Reading the interface of a minibinder against a DUF721 protein

The target is a DUF721 domain-containing protein from Schleiferiaceae, and the sequence used here may be just one domain of it. The site is a largely helical surface that mixes hydrophobic side chains with charged and polar ones. The binder is a helical miniprotein of 92 residues.

Target sequence: MKRKNELSLGEVLQLLKKKYGWGDKMMEVAAKNAWYRILGPVAQNHTINISYERQTLTIHLNSSVLREELWMYKEKLIKAINEEIGQEEIVVKNIVLL

Starting binder: PEFTDEELEIVVRILEGAPSEITDEDYRRLISILRRMANSGIDREERRRLEGIVERSLRRRGITDPEEIRRRQESAVAALKSMLRVFAPDSQ

In silico complex, binder last:
Amino acid sequence: MKRKNELSLGEVLQLLKKKYGWGDKMMEVAAKNAWYRILGPVAQNHTINISYERQTLTIHLNSSVLREELWMYKEKLIKAINEEIGQEEIVVKNIVLL
Amino acid sequence: PEFTDEELEIVVRILEGAPSEITDEDYRRLISILRRMANSGIDREERRRLEGIVERSLRRRGITDPEEIRRRQESAVAALKSMLRVFAPDSQ
Repeated sequence: MKRKNELSLGEVLQLLKKKYGWGDKMMEVAAKNAWYRILGPVAQNHTINISYERQTLTIHLNSSVLREELWMYKEKLIKAINEEIGQEEIVVKNIVLL
Repeated sequence: PEFTDEELEIVVRILEGAPSEITDEDYRRLISILRRMANSGIDREERRRLEGIVERSLRRRGITDPEEIRRRQESAVAALKSMLRVFAPDSQ
């Protein structure tokens, strides 16, 4: 018999936020998820490695042309990522494209 | 029409995750196309053409269920609109 109080991943994250506040791991998860949601299949197919530390999202892309083109939109990417996360506090302050 | 069938096919290939034949020039064309789409929007006919290309791509891969095709068409359009937010003109 299934438990009535089973929680989704999203519900677990909200409970942790309410209880403990946002730590580095929650910010990391949110930033990475936002990258993939904003750029969809482009991110899915061209991201070799993605990491987050000290409010910097570092993304290694498998296309130098895509990297060069997206670099021209760095500030708009930062804005879009933070809007997708939806927190009052800025989660991503900088993006490094490799 | 503002976007050619070839341009829409480049967009669909990127959205459907079949990148093996995409050249460096195709990536440059993609970004130019996205910038133009963000500036002009996508009208009803262009959306219909894009959805048709998605359907043909899915059918070539053996996906023929009408509900699955419609779901994938909606997902592709949603992903495109999300990417267009990055390239939208913002006045500062």

One stretch of the target's site runs from Arg37 to His46, another from the loop at Asn62 and Ser63 into a helix bearing Val65, Glu69 and Tyr73, and a third from Lys76 to Glu84. At the start, the binder's second helix lays Asp24 and Arg28 against the target's Val65, Tyr27 against His46 and Ile31 against Glu69. Its fourth helix sets Met83 against the target's Leu39 and Val42, Val86 against Leu77 and Phe87 against Tyr73, while Arg85 pairs with Glu84.

All the structures and binding effects here are predictions from modelled interfaces, and none has been measured. Each mutant is built on the running best, initially the starting design, and compared with it.

When Y27F/F87M is introduced, predicted binding is greatly weakened. The binder's Tyr27 had rested on the target's His46 and hydrogen bonded to it, and Phe87 had lain against the target's Tyr73. One mutation removes a hydroxyl and the other trades a ring for a flexible chain. The mutant cannot be placed reliably on the target, so its new contacts are unknown, and either change could be responsible.

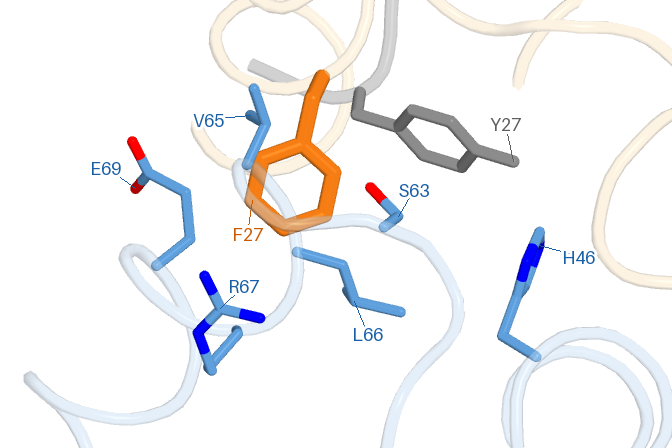
Y27F, laid onto the earlier design's pose near the target's His46, Val65 and Leu66, with the old side chain gray, the new one orange and target residues blue. Here and below, any dashes link polar atoms that lie close in one sampled model; the text counts only contacts that most of the models share.

For the G17W mutant, the computed strength of binding shrinks. Gly17 lies in a binder loop and only grazes the target's Asn45, and with tryptophan there the docking becomes uncertain. The indole may find no room, or the loop may need a backbone conformation that comes easily only to glycine.

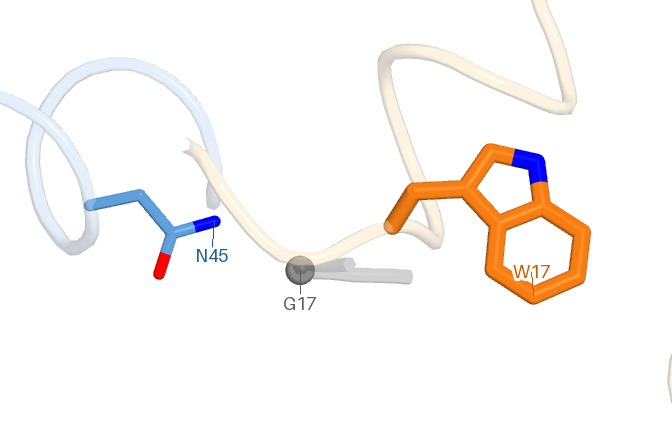
G17W beside the target's Asn45.

With I31A, binding is expected to decrease relative to the running best. The binder's Ile31 leans on the target's Glu69, whose side chain offers a short hydrocarbon stretch below its charge. The alanine mutant has no dependable binding mode, and my inference is that a methyl group leaves this part of the interface underfilled.

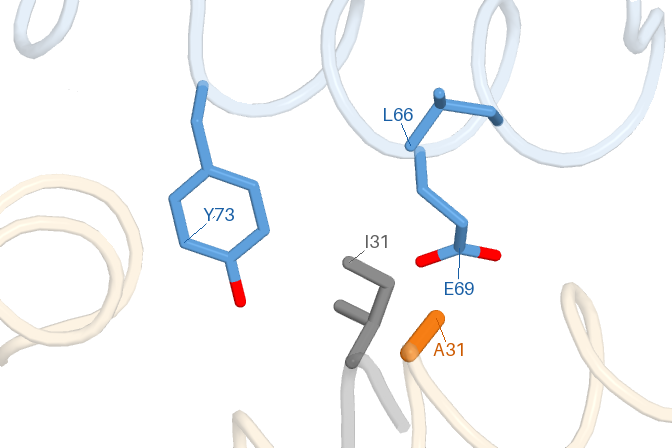
I31A with the target's Leu66, Glu69 and Tyr73.

By the model's reckoning, I10F/S82A is a much weaker binder than the running best. Ile10, in the binder's first helix, has no consistent contact with the target, whereas Ser82 hydrogen bonds to the backbone of the target's Arg37 and Ile38. Alanine cannot make those bonds, but phenylalanine might also disturb the binder's own fold. The complex is too uncertain to tell these apart.

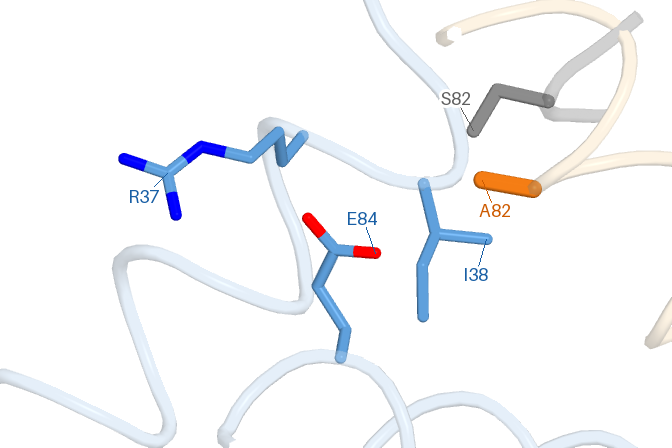
S82A near the target's Arg37, Ile38 and Glu84.

Y27L seems, in the prediction, to help binding a great deal, and it becomes the running best. Leucine gives up the tyrosine's hydrogen bond to the target's His46 but still nestles against that residue. Elsewhere, the binder's Arg35 gains a salt bridge to the target's Glu69, and its Arg85 a hydrogen bond to the backbone of Ala80. A smaller hydrophobic side chain probably lets the whole binder seat better. Evidently the bond to His46 is dispensable, so its loss alone is a poor explanation for Y27F/F87M.

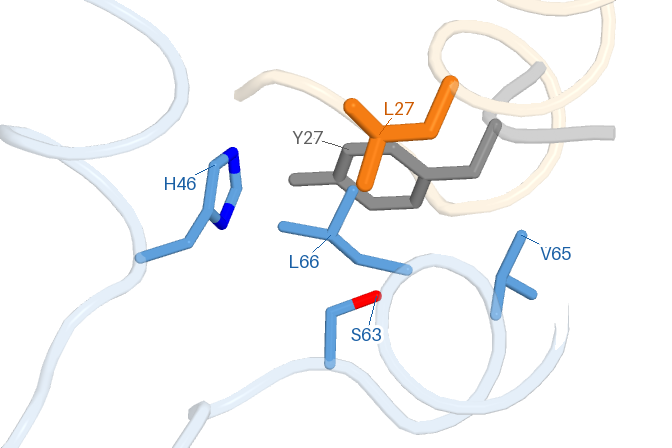
Y27L among the target's His46, Ser63, Val65 and Leu66.

Introducing D24L/R85W into the new running best sharply weakens modelled binding. By now the binder's Asp24 hydrogen bonds to the target's Ser63 as well as touching Val65, and Arg85 engages the target's Ala80 backbone and Glu84. Hydrophobic replacements remove a carboxylate and a positive charge from opposite ends of the interface. Both losses are plausible causes, and no trustworthy arrangement emerges to separate them.

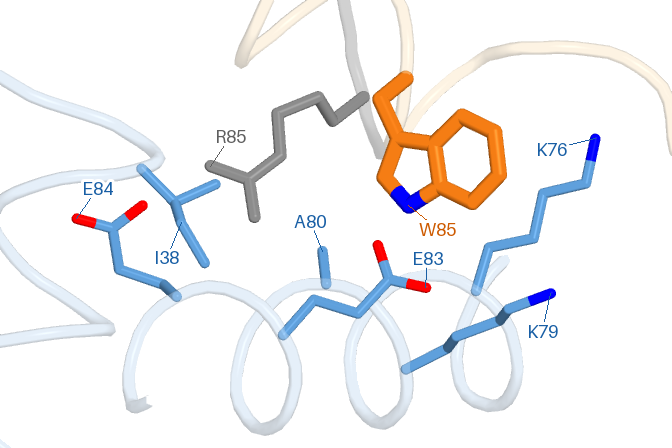
R85W near the target's Ala80, Glu83 and Glu84.

For L27Y/S82A, the predicted strength of binding falls steeply. Leu27 had been against the target's His46 and Ser82 against its Ile38, and neither replacement can be located with confidence. Restoring tyrosine undoes the earlier gain, which could explain the drop by itself. Still, this is simply the starting design plus S82A, and its lack of a settled position hints that the serine contributes something.

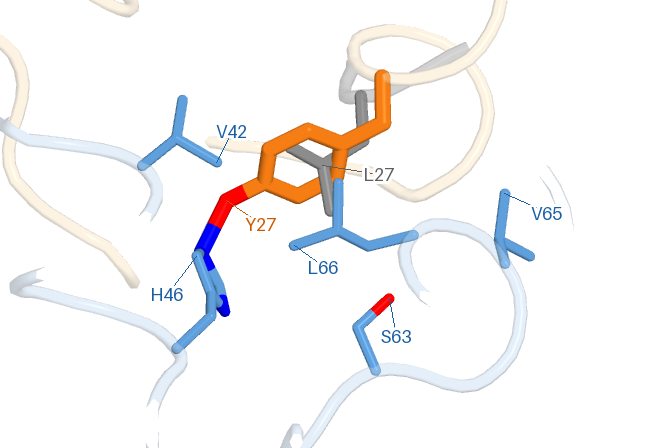
L27Y with the target's Val42, His46, Val65 and Leu66.

Once I14L/L27D is made, binding is expected to drop far below that of the running best. The binder's Ile14 only brushes the target's Pro41 and Val42, and leucine is a conservative substitute. Aspartate at 27 is more drastic, putting a charge where leucine had covered the target's His46. I suspect the cost of burying that charge, although the mutations are not separated and the docking is unresolved.

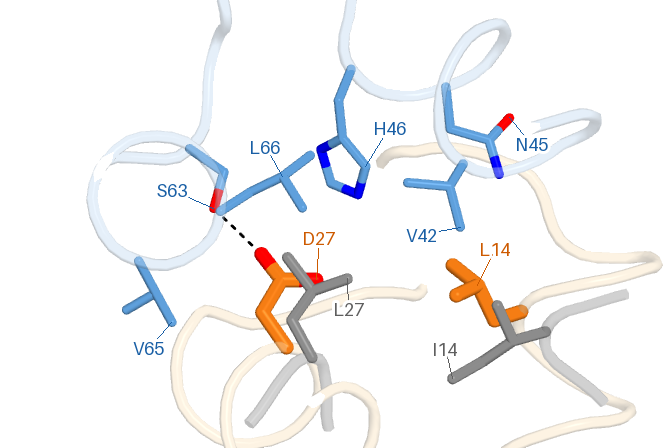
L27D and I14L with the target's Val42, Asn45, His46 and Val65.

The model makes V86Y a far weaker binder than the running best. Val86, on the binder's fourth helix, makes a compact hydrophobic contact with the target's Leu77. Tyrosine brings a long ring and a polar tip to that spot, and the binder no longer finds a convincing position. The space is probably too tight for it.

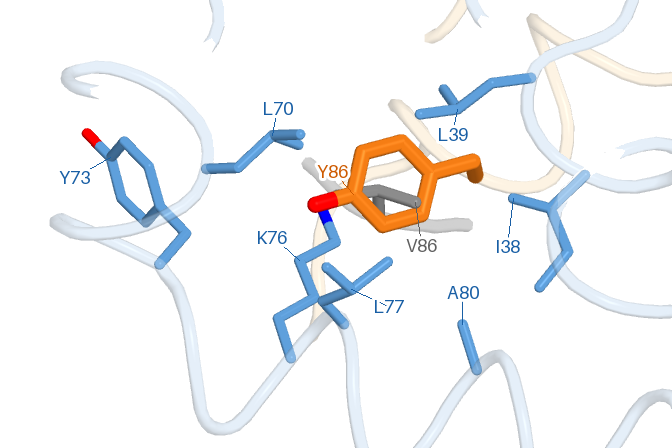
V86Y among the target's Ile38, Leu39, Tyr73 and Leu77.

D24E/R35K appears to help computed binding, and both mutations are carried forward. Asp24 had bonded to the target's Ser63 and touched Val65. Glutamate, one methylene longer, keeps those contacts and adds hydrogen bonds to Ser64 and to the backbone of Ser64 and Val65. This is the start of a target helix, where exposed amide groups welcome a carboxylate. At binder position 35, lysine keeps the salt bridge to the target's Glu69 and lies against Tyr73, to which arginine had hydrogen bonded. The glutamate's reach is an attractive explanation, but the gain belongs to the pair.

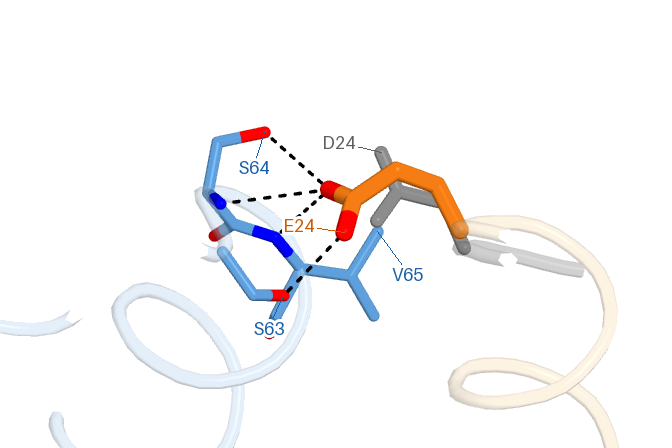
D24E beside the target's Ser63, Ser64 and Val65.

When E24Y goes into this running best, predicted binding is severely weakened. The binder loses the carboxylate that gripped the target's Ser63 to Val65, and the model cannot settle on a complex. A bulky phenol is presumably a poor substitute for a charged group that can accept several hydrogen bonds at once.

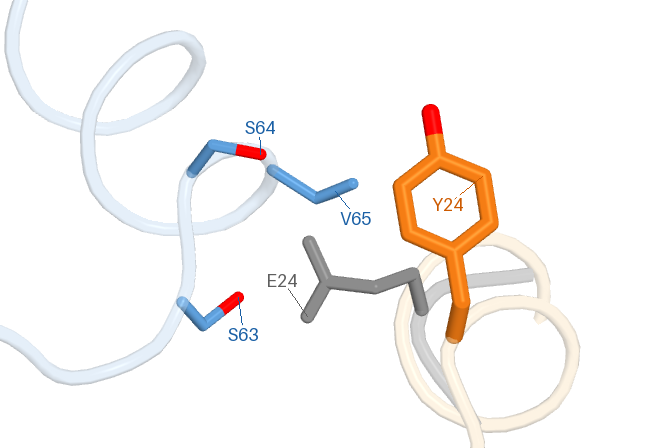
E24Y at the target's Ser63, Ser64 and Val65.

For V86W, the modelled strength of binding shrinks greatly. The valine's contact with the target's Leu77 gives way to an ill-defined interface, as it did with tyrosine. Tryptophan is strongly hydrophobic and has no hydroxyl, so size looks like the problem the two have in common.

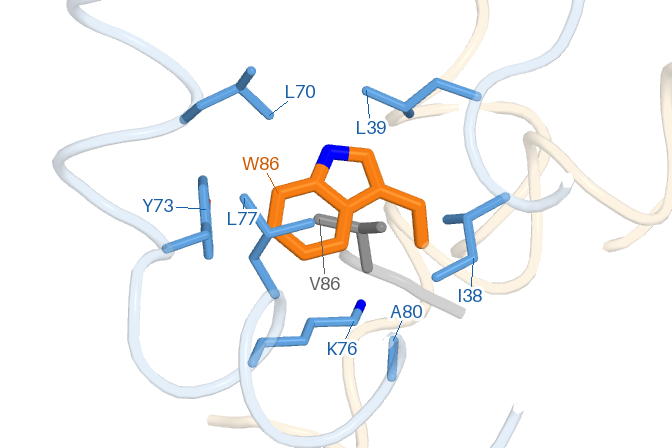
V86W among the target's Leu39, Leu70, Tyr73 and Leu77.

With E24P/S82T, binding is expected to decrease markedly. The binder's Pro24 makes only a glancing contact with the target's Val65, and the glutamate's hydrogen bonds are gone. Ser82, which in the running best bonds to the backbone of the target's Arg37 and Ile38, becomes a threonine that touches Ile38 without those bonds. Polar anchors thus disappear on both binder helices, and their shares in the loss cannot be assigned.

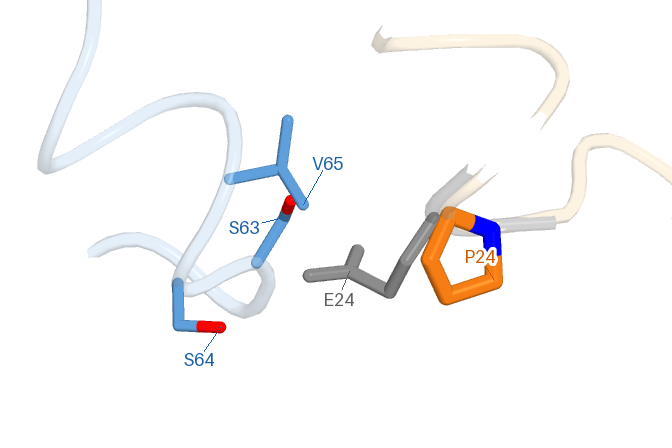
E24P next to the target's Ser63, Ser64 and Val65.

According to the model, L15Y/E46T is a stronger binder, and it takes over as the running best. The binder's Leu15 had scarcely reached the target's Pro41, whereas tyrosine sits against it, and aromatic rings stack well on proline. Position 46, in the binder's third helix, has no lasting target contact as either glutamate or threonine. The tyrosine offers the visible explanation, though an indirect effect of the threonine is not excluded.

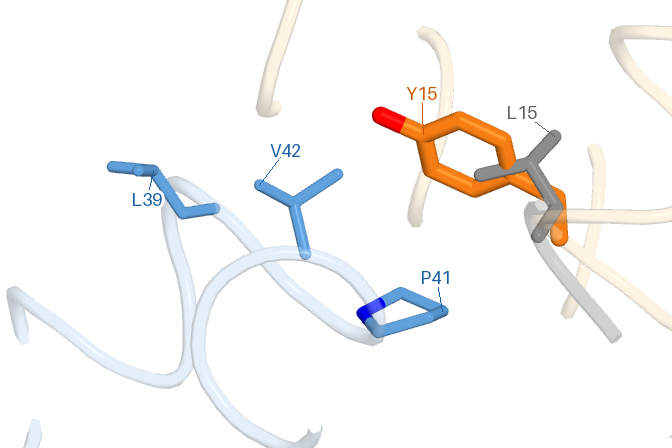
L15Y with the target's Leu39, Pro41 and Val42.

I22M/V86F seems to hurt predicted binding badly. Methionine loses the contact that the binder's Ile22 made with the target's Asn45. Phe86 touches much more of the target than valine did, reaching Ile38, Leu39, Leu70, Tyr73 and Lys76 as well as Leu77, and it makes a backbone hydrogen bond to Lys76. The binder's Ile14 also comes against the target's Pro41 and Asn45. However, the backbone bond between binder Met83 and target Ile38 is lost, as is that from binder Arg85 to target Ala80. The ring may wedge the fourth helix out of position, which would fit the other aromatics at 86, although I22M may contribute. More contact need not mean a better fit.

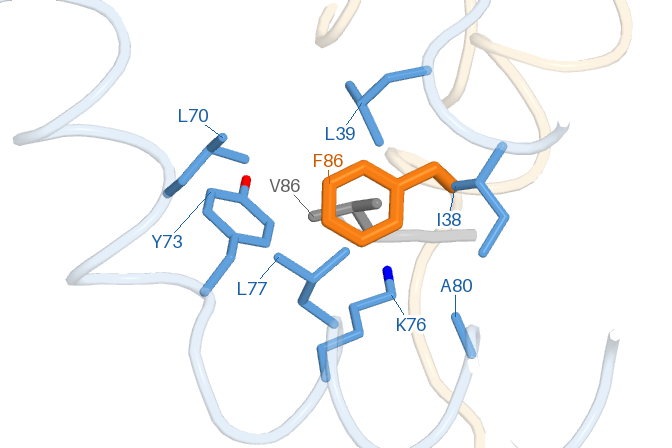
V86F surrounded by the target's Ile38, Leu39, Leu70, Tyr73, Lys76 and Leu77.

When K35R/R85E is introduced, computed binding is much weakened. Arginine at binder position 35 keeps the salt bridge to the target's Glu69 and the contact with Tyr73, adding a hydrogen bond to the latter. The binder's Arg85 had bridged to the target's Glu83 and Glu84 and bonded to the Ala80 backbone, and glutamate retains none of this. Placing an acid beside acids is the likelier cause, though it is not tested alone.

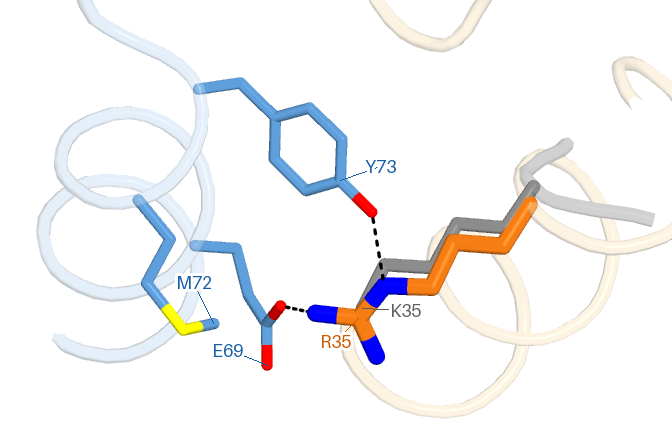
K35R with the target's Glu69, Met72 and Tyr73.

For A88K, the predicted strength of binding stays about the same, and the mutation is not kept. This binder loop residue hydrogen bonds to the target's Lys76 through its own backbone, and lysine does so just as alanine did. The side chain apparently has little to do with the target.

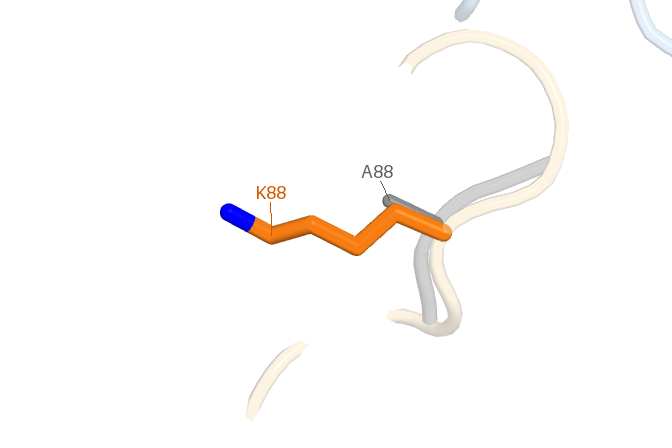
A88K, with no target residue close enough to be drawn.

With R85G, binding is expected to fall below that of the running best. Glycine gives up the arginine's links to the target's Ala80, Glu83 and Glu84, and the binder's Asp90 loses a salt bridge to the target's Lys76. New contacts from binder Leu27 to target Leu66, and from binder Ser82 to the Ile38 backbone, do not compensate. This single mutation supports a real role for the arginine, though glycine may also loosen the helix.

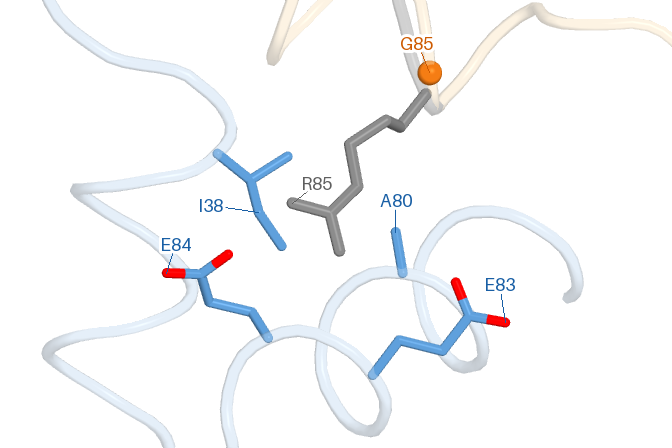
R85G near the target's Ala80, Glu83 and Glu84.

The best design overall is therefore L15Y/D24E/Y27L/R35K/E46T. It is predicted to bind far better than the starting design, and its interface is modelled with confidence.

Final binder: PEFTDEELEIVVRIYEGAPSEITEEDLRRLISILKRMANSGIDRETRRRLEGIVERSLRRRGITDPEEIRRRQESAVAALKSMLRVFAPDSQ

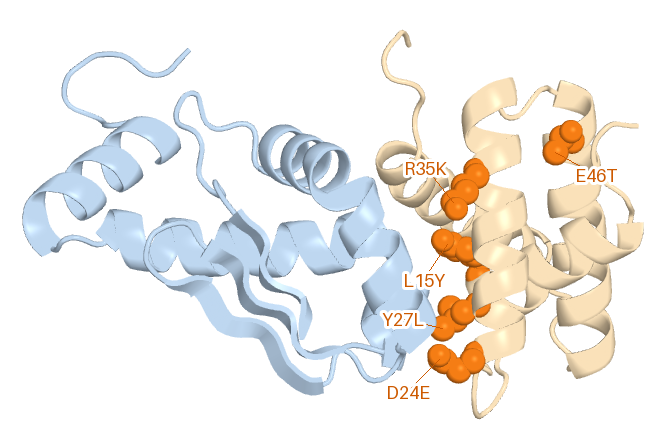
The whole final complex, with the target pale blue, the binder pale orange and the side chains that differ from the start as orange spheres.

What the predictions favor against this target is closely fitted hydrophobic contact held between polar anchors. On the binder's second helix, that means leucine at 27 against the target's His46, isoleucine at 31 against Glu69, and glutamate at 24 for Ser63 to Val65, with lysine at 35 pairing with Glu69. Tyrosine at 15 suits the target's Pro41, although it, like Glu24 and Lys35, arrives only as half of a pair. On the fourth helix, the predictions favor compact valine at 86 against the target's Leu77 and arginine at 85 facing Glu83 and Glu84. The binder's Ser82, Met83 and Phe87 are worth retaining, on less direct evidence, while position 88 tolerates lysine. The things to avoid are aromatics at 86, tryptophan at 17, alanine at 31, tyrosine or probably an acid at 27, and any change that strips the carboxylate from 24 or the positive charge from 85.